# Shaping a nanobody against a Helicobacter hemagglutinin

The starting design is a nanobody that sits on a mostly helical patch of the Helicobacter neuraminyllactose-binding hemagglutinin. Every structure and binding effect described here is computed rather than measured at the bench.

Target sequence: MWWRVVLLGAFLVGCKNDVFTLPYLNFTYKSAPVKDKPDLGNLVVAPAQVEFSREFLPKYYQKRYTKGLQEGIAKVLGNRGYQVILPTKKNPNKDPNALQATITGSIHFAFQNTPSDLKAIKAMLKATHNDYLEPARVLRMLEIQAHFKVCEGSICQIIAQIIYAPILKANPIDSDPNERGGPNQSYNNAIIEGLNRLYQKSLKDLENQLQNQLQPVRTNDVI

Starting nanobody: QVQLQESGGGVVGPGGSLRLACAFSGRINSRWEMAWFRQTPGEERDFVAAIILNNGFPSYGDFVEGRFTITRDNAKNTVNLQMNFLKPEDTADYYCAADRMGSDSDDFDYWGQGTQVTVSS

Structure prediction before any mutation:
């Protein structure tokens, strides 16, 4: 029994994310339940237009994240009572009278120096919701500033977010200079982690703003 | 001028491994992004992987599922794709592509001639 437990533990560690190290962009978001949704008709959500201020992120990840934002925002909008339409080049729009939604925005990356004092790093980690980390492990902080404008026709919501993701000191035992990304694998990991946090917080912010709006009265309120 | 030369394609059994290489020359430098795409006959090209030459930041298509690793070798001016746990569905022509960072283009501007990967049972 002990041998099997040790083998399973070693096997899991050997096959874990350490071999396939880069975290993935994660576009899951759990919307709050909405009861008695009105029928608001069709909503066409145009492809999002998002500018990235620095060339840290590969084109594929920029496109992937922009697409993920469009899809996630469309789900949040649809949860209000719309049937959401995501147009493609081959099927641009099936309902010419559908309300149009647009998504524009920007994402800026900055690397922030950390204090040299471990107590100051610990306070910073707590203030940025990273207090699960040992202060001695932190190399730098990644700051992500994002601004999105989400419009349902002419009515728009503004999402402004600042995310802090720690950049960790490299693990010297598992590092391979030819296998590491850029200047440091942990920079790339912090960028992906930060983008995943940004996604969750942005969709939550949008959902909260939409819940604070008066919902239009539609035909489903009159039988 | 930009030149891209793929190598390392071949035939392998399911679960096997292959390592593709893309040798590049010309104006390609640290301010460029290199990529692998694949294509089966009658289908559009699928994104496989990309890497920024300056910082080595990789990206992967969803179907990769941790099976492939893209790396760069600055001393040899190559970008490599280590392909593990190959499936018959990975059978395709694999293309190296290159583009300058900061380009407004959604596509890669430069392409190699491709190398065939066949995974047969």
């Amino acid at each position: 029994m002990w041998w099997r437990v040790v083998l399973l533990g070693a096997f899991l560690v050997g096959c874990k994310n350490d071999v396939f190290t880069l975290p993935y962009l994660n576009f899951t978001y759990k919307s709050a339940p909405v009861k008695d949704k009105p029928d608001l008709g069709n909503l066409v959500v145009a492809p999002a237009q998002v500018e990235f201020s620095r060339e840290f992120l590969p084109k594929y990840y920029q496109k992937r994240y922009t697409k993920g934002l469009q899809e996630g925002i469309a789900k949040v909008l649809g949860n209000r009572g719309y049937q959401v339409i995501l147009p493609t080049k081959k099927n641009p729009n099936k309902d010419p009278n559908a309300l149009q939604a647009t998504i524009t925005g920007s994402i800026h990356f900055a690397f922030q120096n950390t204090p040299s004092d471990l107590k100051a790093i610990k306070a910073m980690l707590k203030a940025t919701h990273n207090d699960y980390l040992e202060p001695a492990r932190v190399l730098r902080m990644l700051e992500i500033q994002a601004h999105f404008k989400v419009c349902e026709g002419s009515i728009c919501q503004i999402i402004a977010q600042i995310i802090y993701a720690p950049i960790l000191k490299a693990n010297p035992i598992d590092s391979d200079p030819n296998e590491r990304g850029g200047p440091n694998q942990s920079y790339n990991n912090a960028i992906i982690e930060g983008l995943n946090r940004l996604y969750q917080k942005s969709l939550k912010d949008l959902e909260n703003q939409l819940q604070n709006q008066l919902q239009p009265v539609r035909t489903n309120d009159v039988i | 001028q930009v030149q891209l030369q793929e190598s390392g394609g071949g035939v392998v059994g399911p679960g096997g491994s292959l390592r593709l290489a893309c040798a590049f020359s010309g104006r390609i430098n640290s301010r460029w992004e290199m990529a692998w795409f694949r294509q089966t006959p009658g289908e559009e090209r699928d994104f496989v992987a990309a890497i920024i030459l300056n910082n080595g930041f990789p990206s992967y298509g969803d179907f990769v599922e941790g099976r492939f690793t893209i790396t760069r070798d600055n001393a040899k001016n190559t970008v490599n794709l280590q392909m593990n746990f190959l499936k018959p569905e990975d059978t395709a022509d694999y293309y190296c592509a290159a583009d300058r960072m900061g380009s407004d283009s959604d596509d890669f501007d430069y392409w190699g001639q491709g190398t065939q990967v066949t995974v047969s049972s």

Residues are numbered sequentially along each chain, without an antibody numbering scheme. In the binder's CDR2 loop, I52 and F57 cover target L57 and P58. Binder E33, D99 and F108 gather around target K59, while F47, in the nanobody's framework, meets target Y60. Each variant is built on and compared with the best design so far, called the reference.

1. What does I52L/F57M/D109A do? Binder I52 rests on target L57 and P58, while binder F57 touches those two plus Y61, N188, I191 and I192. Binder D109 has no stable contact. Result: the variant is predicted to boost binding and becomes the reference. L52 adds target F56, M57 keeps all the old partners except Y61, and the backbone of binder N55 gains a hydrogen bond to target N188. The new side chains may fit this hydrophobic patch better, though no single substitution can take the credit.

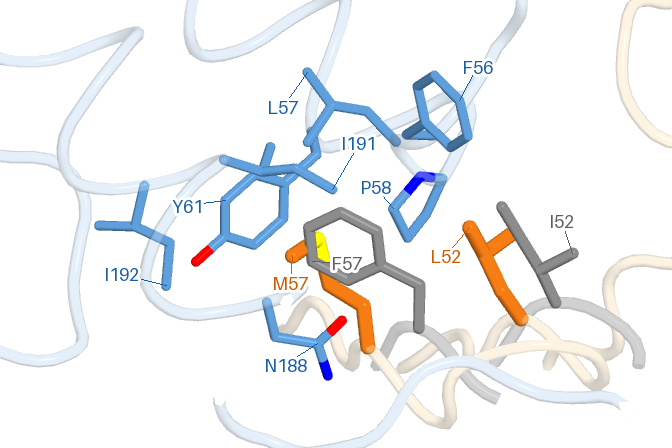
F57M and I52L beside target F56, L57, P58 and I191, with old side chains in gray, new ones in orange and target residues in blue. These views use one predicted model apiece and draw its polar contacts as dashes; the description keeps to bonds found in a majority of the models.

2. How does L52I/G56A/F108D fare? Binder L52 covers target F56, L57 and P58, G56 grazes target N188, and F108 lies against target K59. Result: this combination is predicted to diminish binding sharply and is dropped. No reliable pose emerges. Isoleucine was tolerated in the starting design, so the lost glycine flexibility or aromatic surface may matter more.

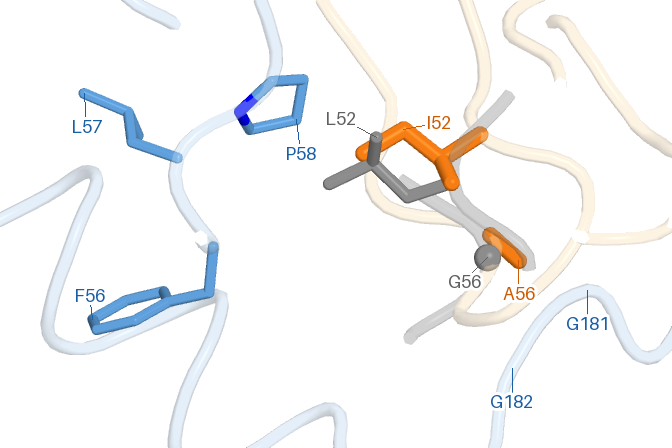
L52I and G56A near target F56, L57, P58, G181 and G182.

3. What happens with S59R? Binder S59 tucks against target P58 and Y61. Result: arginine is predicted to greatly diminish binding, so serine stays. The nanobody cannot be placed with confidence. A long, charged side chain probably does not fit where the small serine sits.

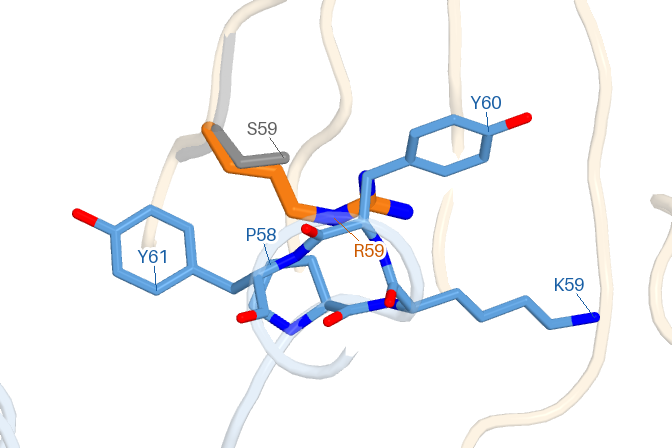
S59R, overlaid on the reference pose, with target P58, K59, Y60 and Y61.

4. What about N54A/M57Y? Binder N54 skims target G181, G182 and P183, and M57 spans target L57, P58, N188, I191 and I192. Result: predicted binding diminishes steeply, and the reference stands. There is no dependable pose to inspect. Phenylalanine fitted at binder position 57, so a ring alone is an unlikely cause; burying tyrosine's hydroxyl or removing the asparagine could be responsible.

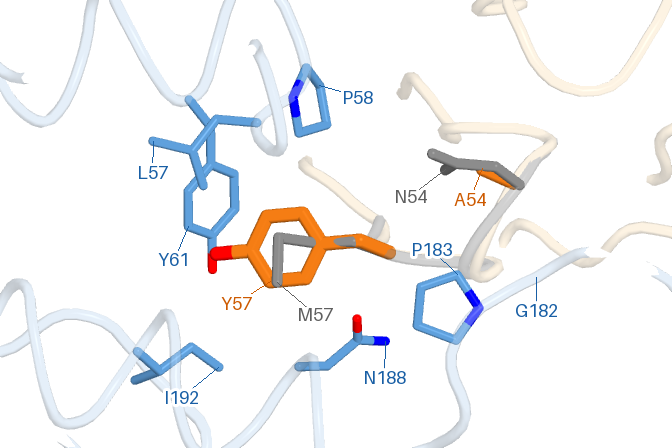
M57Y and N54A, overlaid on the reference pose, near target L57, P58, P183 and N188.

5. How does L52F affect the design? Binder L52 nestles against target F56, L57 and P58. Result: this substitution alone is predicted to diminish binding severely, and leucine is retained. The pose becomes uncertain. Both residues are hydrophobic, which suggests that the site selects for size and shape.

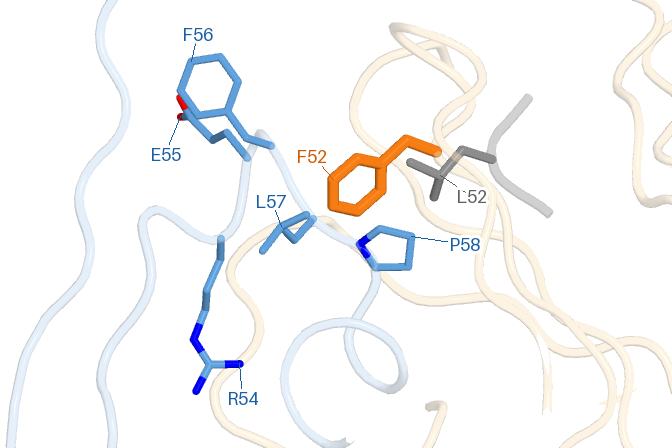
L52F beside target R54, E55, F56, L57 and P58.

6. What follows from E33K? Binder E33 touches target P58 and K59 and hydrogen-bonds to the K59 backbone. Result: the charge reversal is predicted to strongly diminish binding and is set aside. No convincing pose is found. Lysine cannot accept a hydrogen bond as glutamate does, and it probably repels target K59.

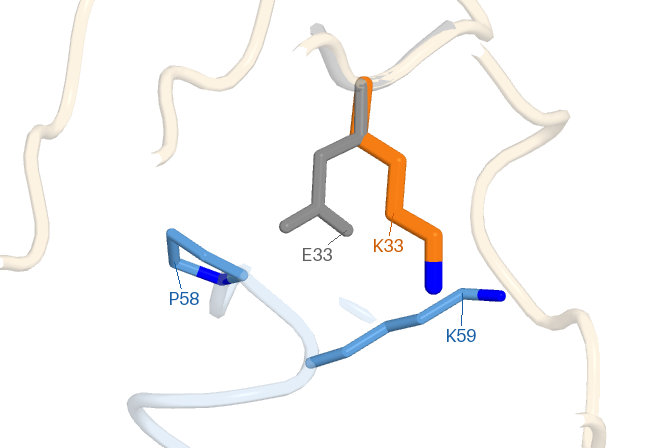
E33K, overlaid on the reference pose, with target P58 and K59.

7. What does F108Y change? Binder F108 leans on target K59. Result: tyrosine is predicted to boost binding and joins the reference. Y108 keeps that contact and reaches target Y60, while binder N55 gains a hydrogen bond to the backbone of target F56. The hydroxyl plausibly extends the side chain's reach while preserving its aromatic packing.

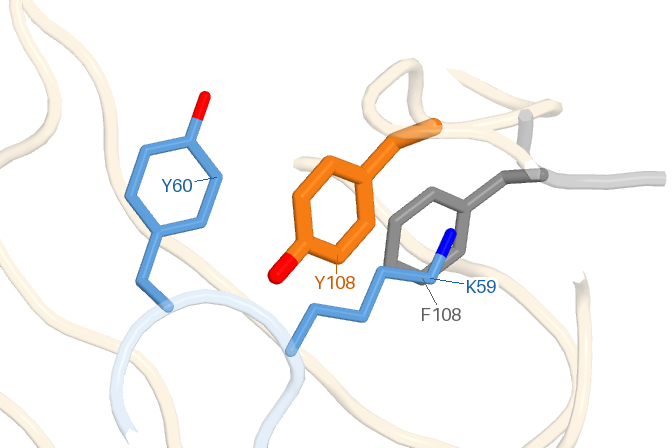
F108Y beside target K59 and Y60.

8. How does G56S/S59T/D99Y compare? Binder G56 brushes target N188. S59 contacts target P58 and Y61, now with a hydrogen bond to the Y61 backbone, and D99 forms a salt bridge with target K59. Result: the trio is predicted to diminish binding greatly and is not kept. It yields no trustworthy pose. Losing the salt bridge is a likely cost, although extra bulk at the two small positions may contribute.

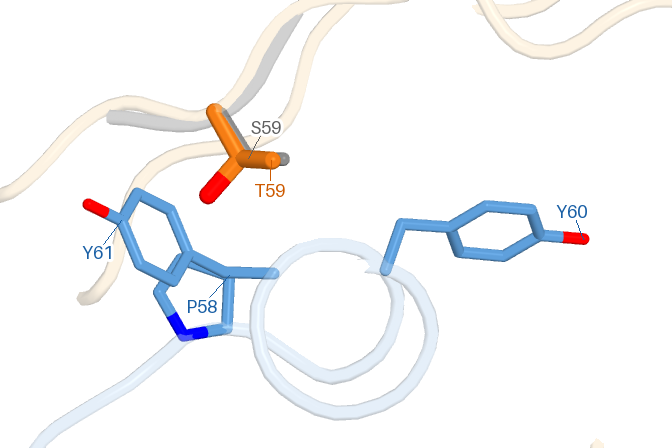
S59T, overlaid on the reference pose, with target P58, Y60 and Y61.

9. Where does G56D/M57N/S59G lead? Binder G56 lies at the edge of target N188, M57 covers the patch around target L57 and I191, and S59 holds target P58 and Y61. Result: predicted binding is much diminished, leaving the reference in place. The pose shifts, and D56 forms a salt bridge with target R180, but N57 and G59 make only glancing contacts. Binder N55 loses both hydrogen bonds, and binder P58 trades target L22 for N188. The new contacts apparently cannot make up for the lost packing.

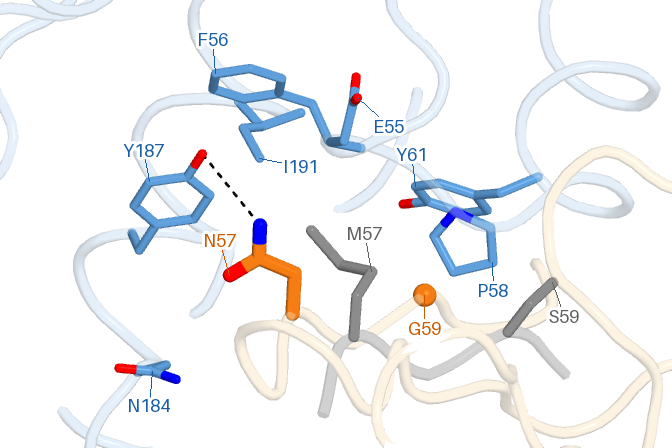
M57N and S59G near target F56, P58, Y61, Y187 and I191.

10. What is the effect of R31K/M34V? Neither binder residue has a steady target contact in the reference, although R31 paired with target E55 at the start. Result: binding is predicted to stay about the same, and the reference is kept. The pose shifts, yet neither K31 nor V34 engages the target, which may explain why these conservative substitutions are tolerated.

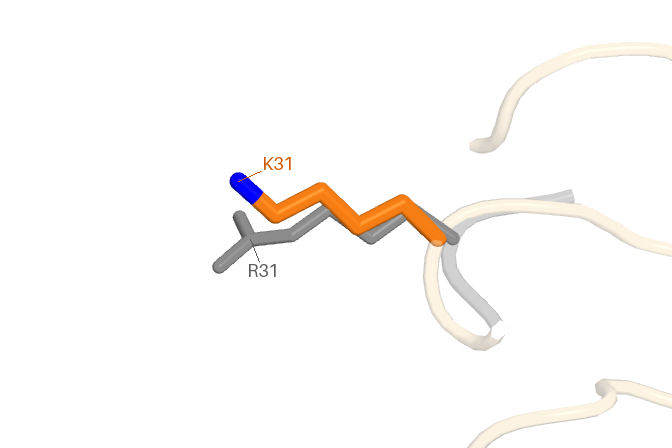
R31K, with no target residue close enough to be drawn.

11. What comes of M34V/G102K? Binder M34 has no lasting target contact, and G102 lightly touches target E55. Result: the pair is predicted to boost binding, and both substitutions carry forward. V34 stays off the interface and K102 only grazes target R54, so the contacts do not explain the gain. M34V also appeared in the neutral variant 10, which points toward G102K without isolating it.

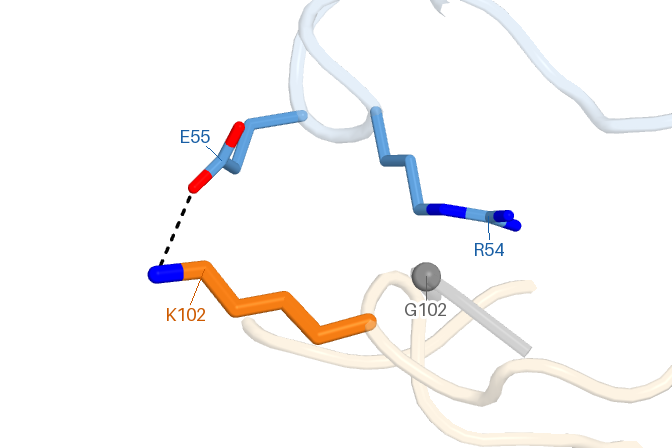
G102K near target R54 and E55.

12. How does the design respond to P58T/D107Y? Binder P58 rests against target L22, and the backbone of binder D107 hydrogen-bonds to target K59. Result: these substitutions are predicted to diminish binding heavily, and neither is adopted. The pose is too uncertain to read. Proline may brace CDR2, or aspartate's charge may suit the nearby lysine.

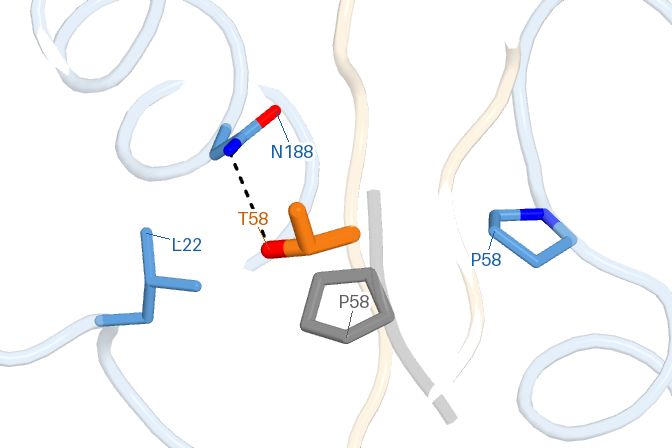
Binder P58T with target L22, P58 and N188.

13. What does L52F/P58H/M101W bring? Binder L52 meets target F56, L57 and P58, binder P58 meets target L22, and M101 lies along target E55. Result: predicted binding diminishes drastically, and the reference holds. No credible pose appears. L52F was damaging alone in variant 5 and may be enough to explain this, leaving the other two unjudged.

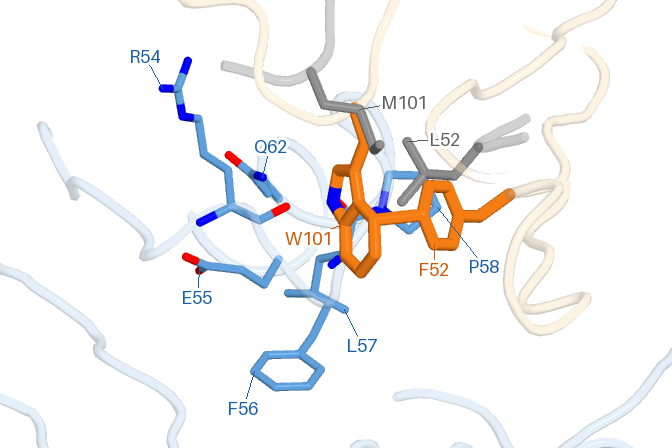
M101W and L52F near target R54, E55, F56, L57 and P58.

14. How does L52Y/D104E turn out? Binder L52 sits on target F56, L57 and P58, while D104 just reaches target R54. Result: the variant is predicted to diminish binding sharply and is discarded. Y52 touches target E55, F56 and P58 and hydrogen-bonds to the E55 backbone, but leaves L57. E104 still only brushes target R54. Binder M101 gains target L57 and P58, whereas N54 loses its hydrogen bond to target E55, and D99 and D106 lose their packing against target K59 and K63, respectively. The larger ring probably unsettles the surrounding fit, in line with L52F.

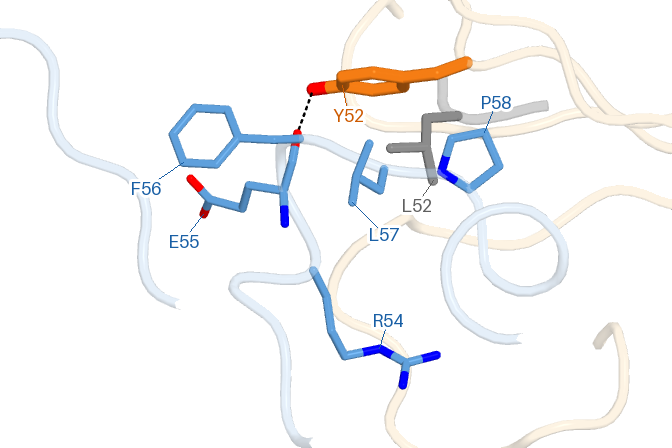
L52Y beside target R54, E55, F56, L57 and P58.

The best design overall is variant 11, carrying M34V/I52L/F57M/G102K/F108Y/D109A. Together these are predicted to boost binding greatly over the start, with moderate confidence in the modelled interface.

Final nanobody: QVQLQESGGGVVGPGGSLRLACAFSGRINSRWEVAWFRQTPGEERDFVAAILLNNGMPSYGDFVEGRFTITRDNAKNTVNLQMNFLKPEDTADYYCAADRMKSDSDDYAYWGQGTQVTVSS

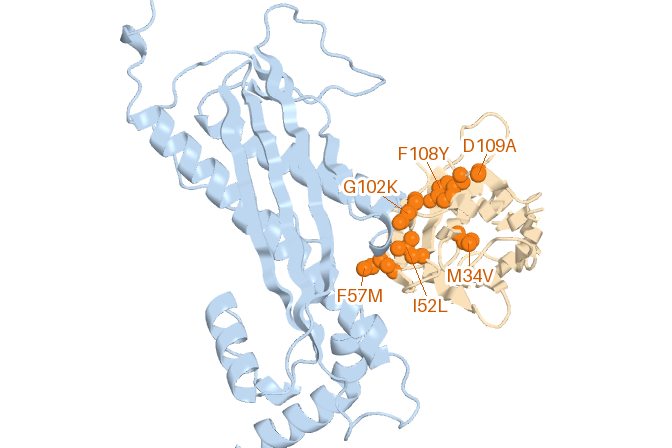
The final complex, with the target in pale blue, the binder in pale orange and side chains that differ from the start as orange spheres.

The predictions favor a binder that wraps the target stretch from R54 to K63. On the hydrophobic side, around target L57, P58, I191 and I192, they favor leucine at binder position 52 together with flexible methionine at 57. A small serine at binder position 59 reaches the target Y61 backbone. Binder G56 and P58 seem worth keeping, though neither was changed alone. Around target K59 and Y60, the preference is for acidic residues at binder positions 33 and 99 and tyrosine at 108, with framework F37 and F47 also meeting Y60.

The predictions argue against aromatic rings at binder position 52, arginine at 59 and lysine at 33. More tentatively, they discourage giving up the D99 salt bridge or trading central hydrophobic packing for new polar contacts.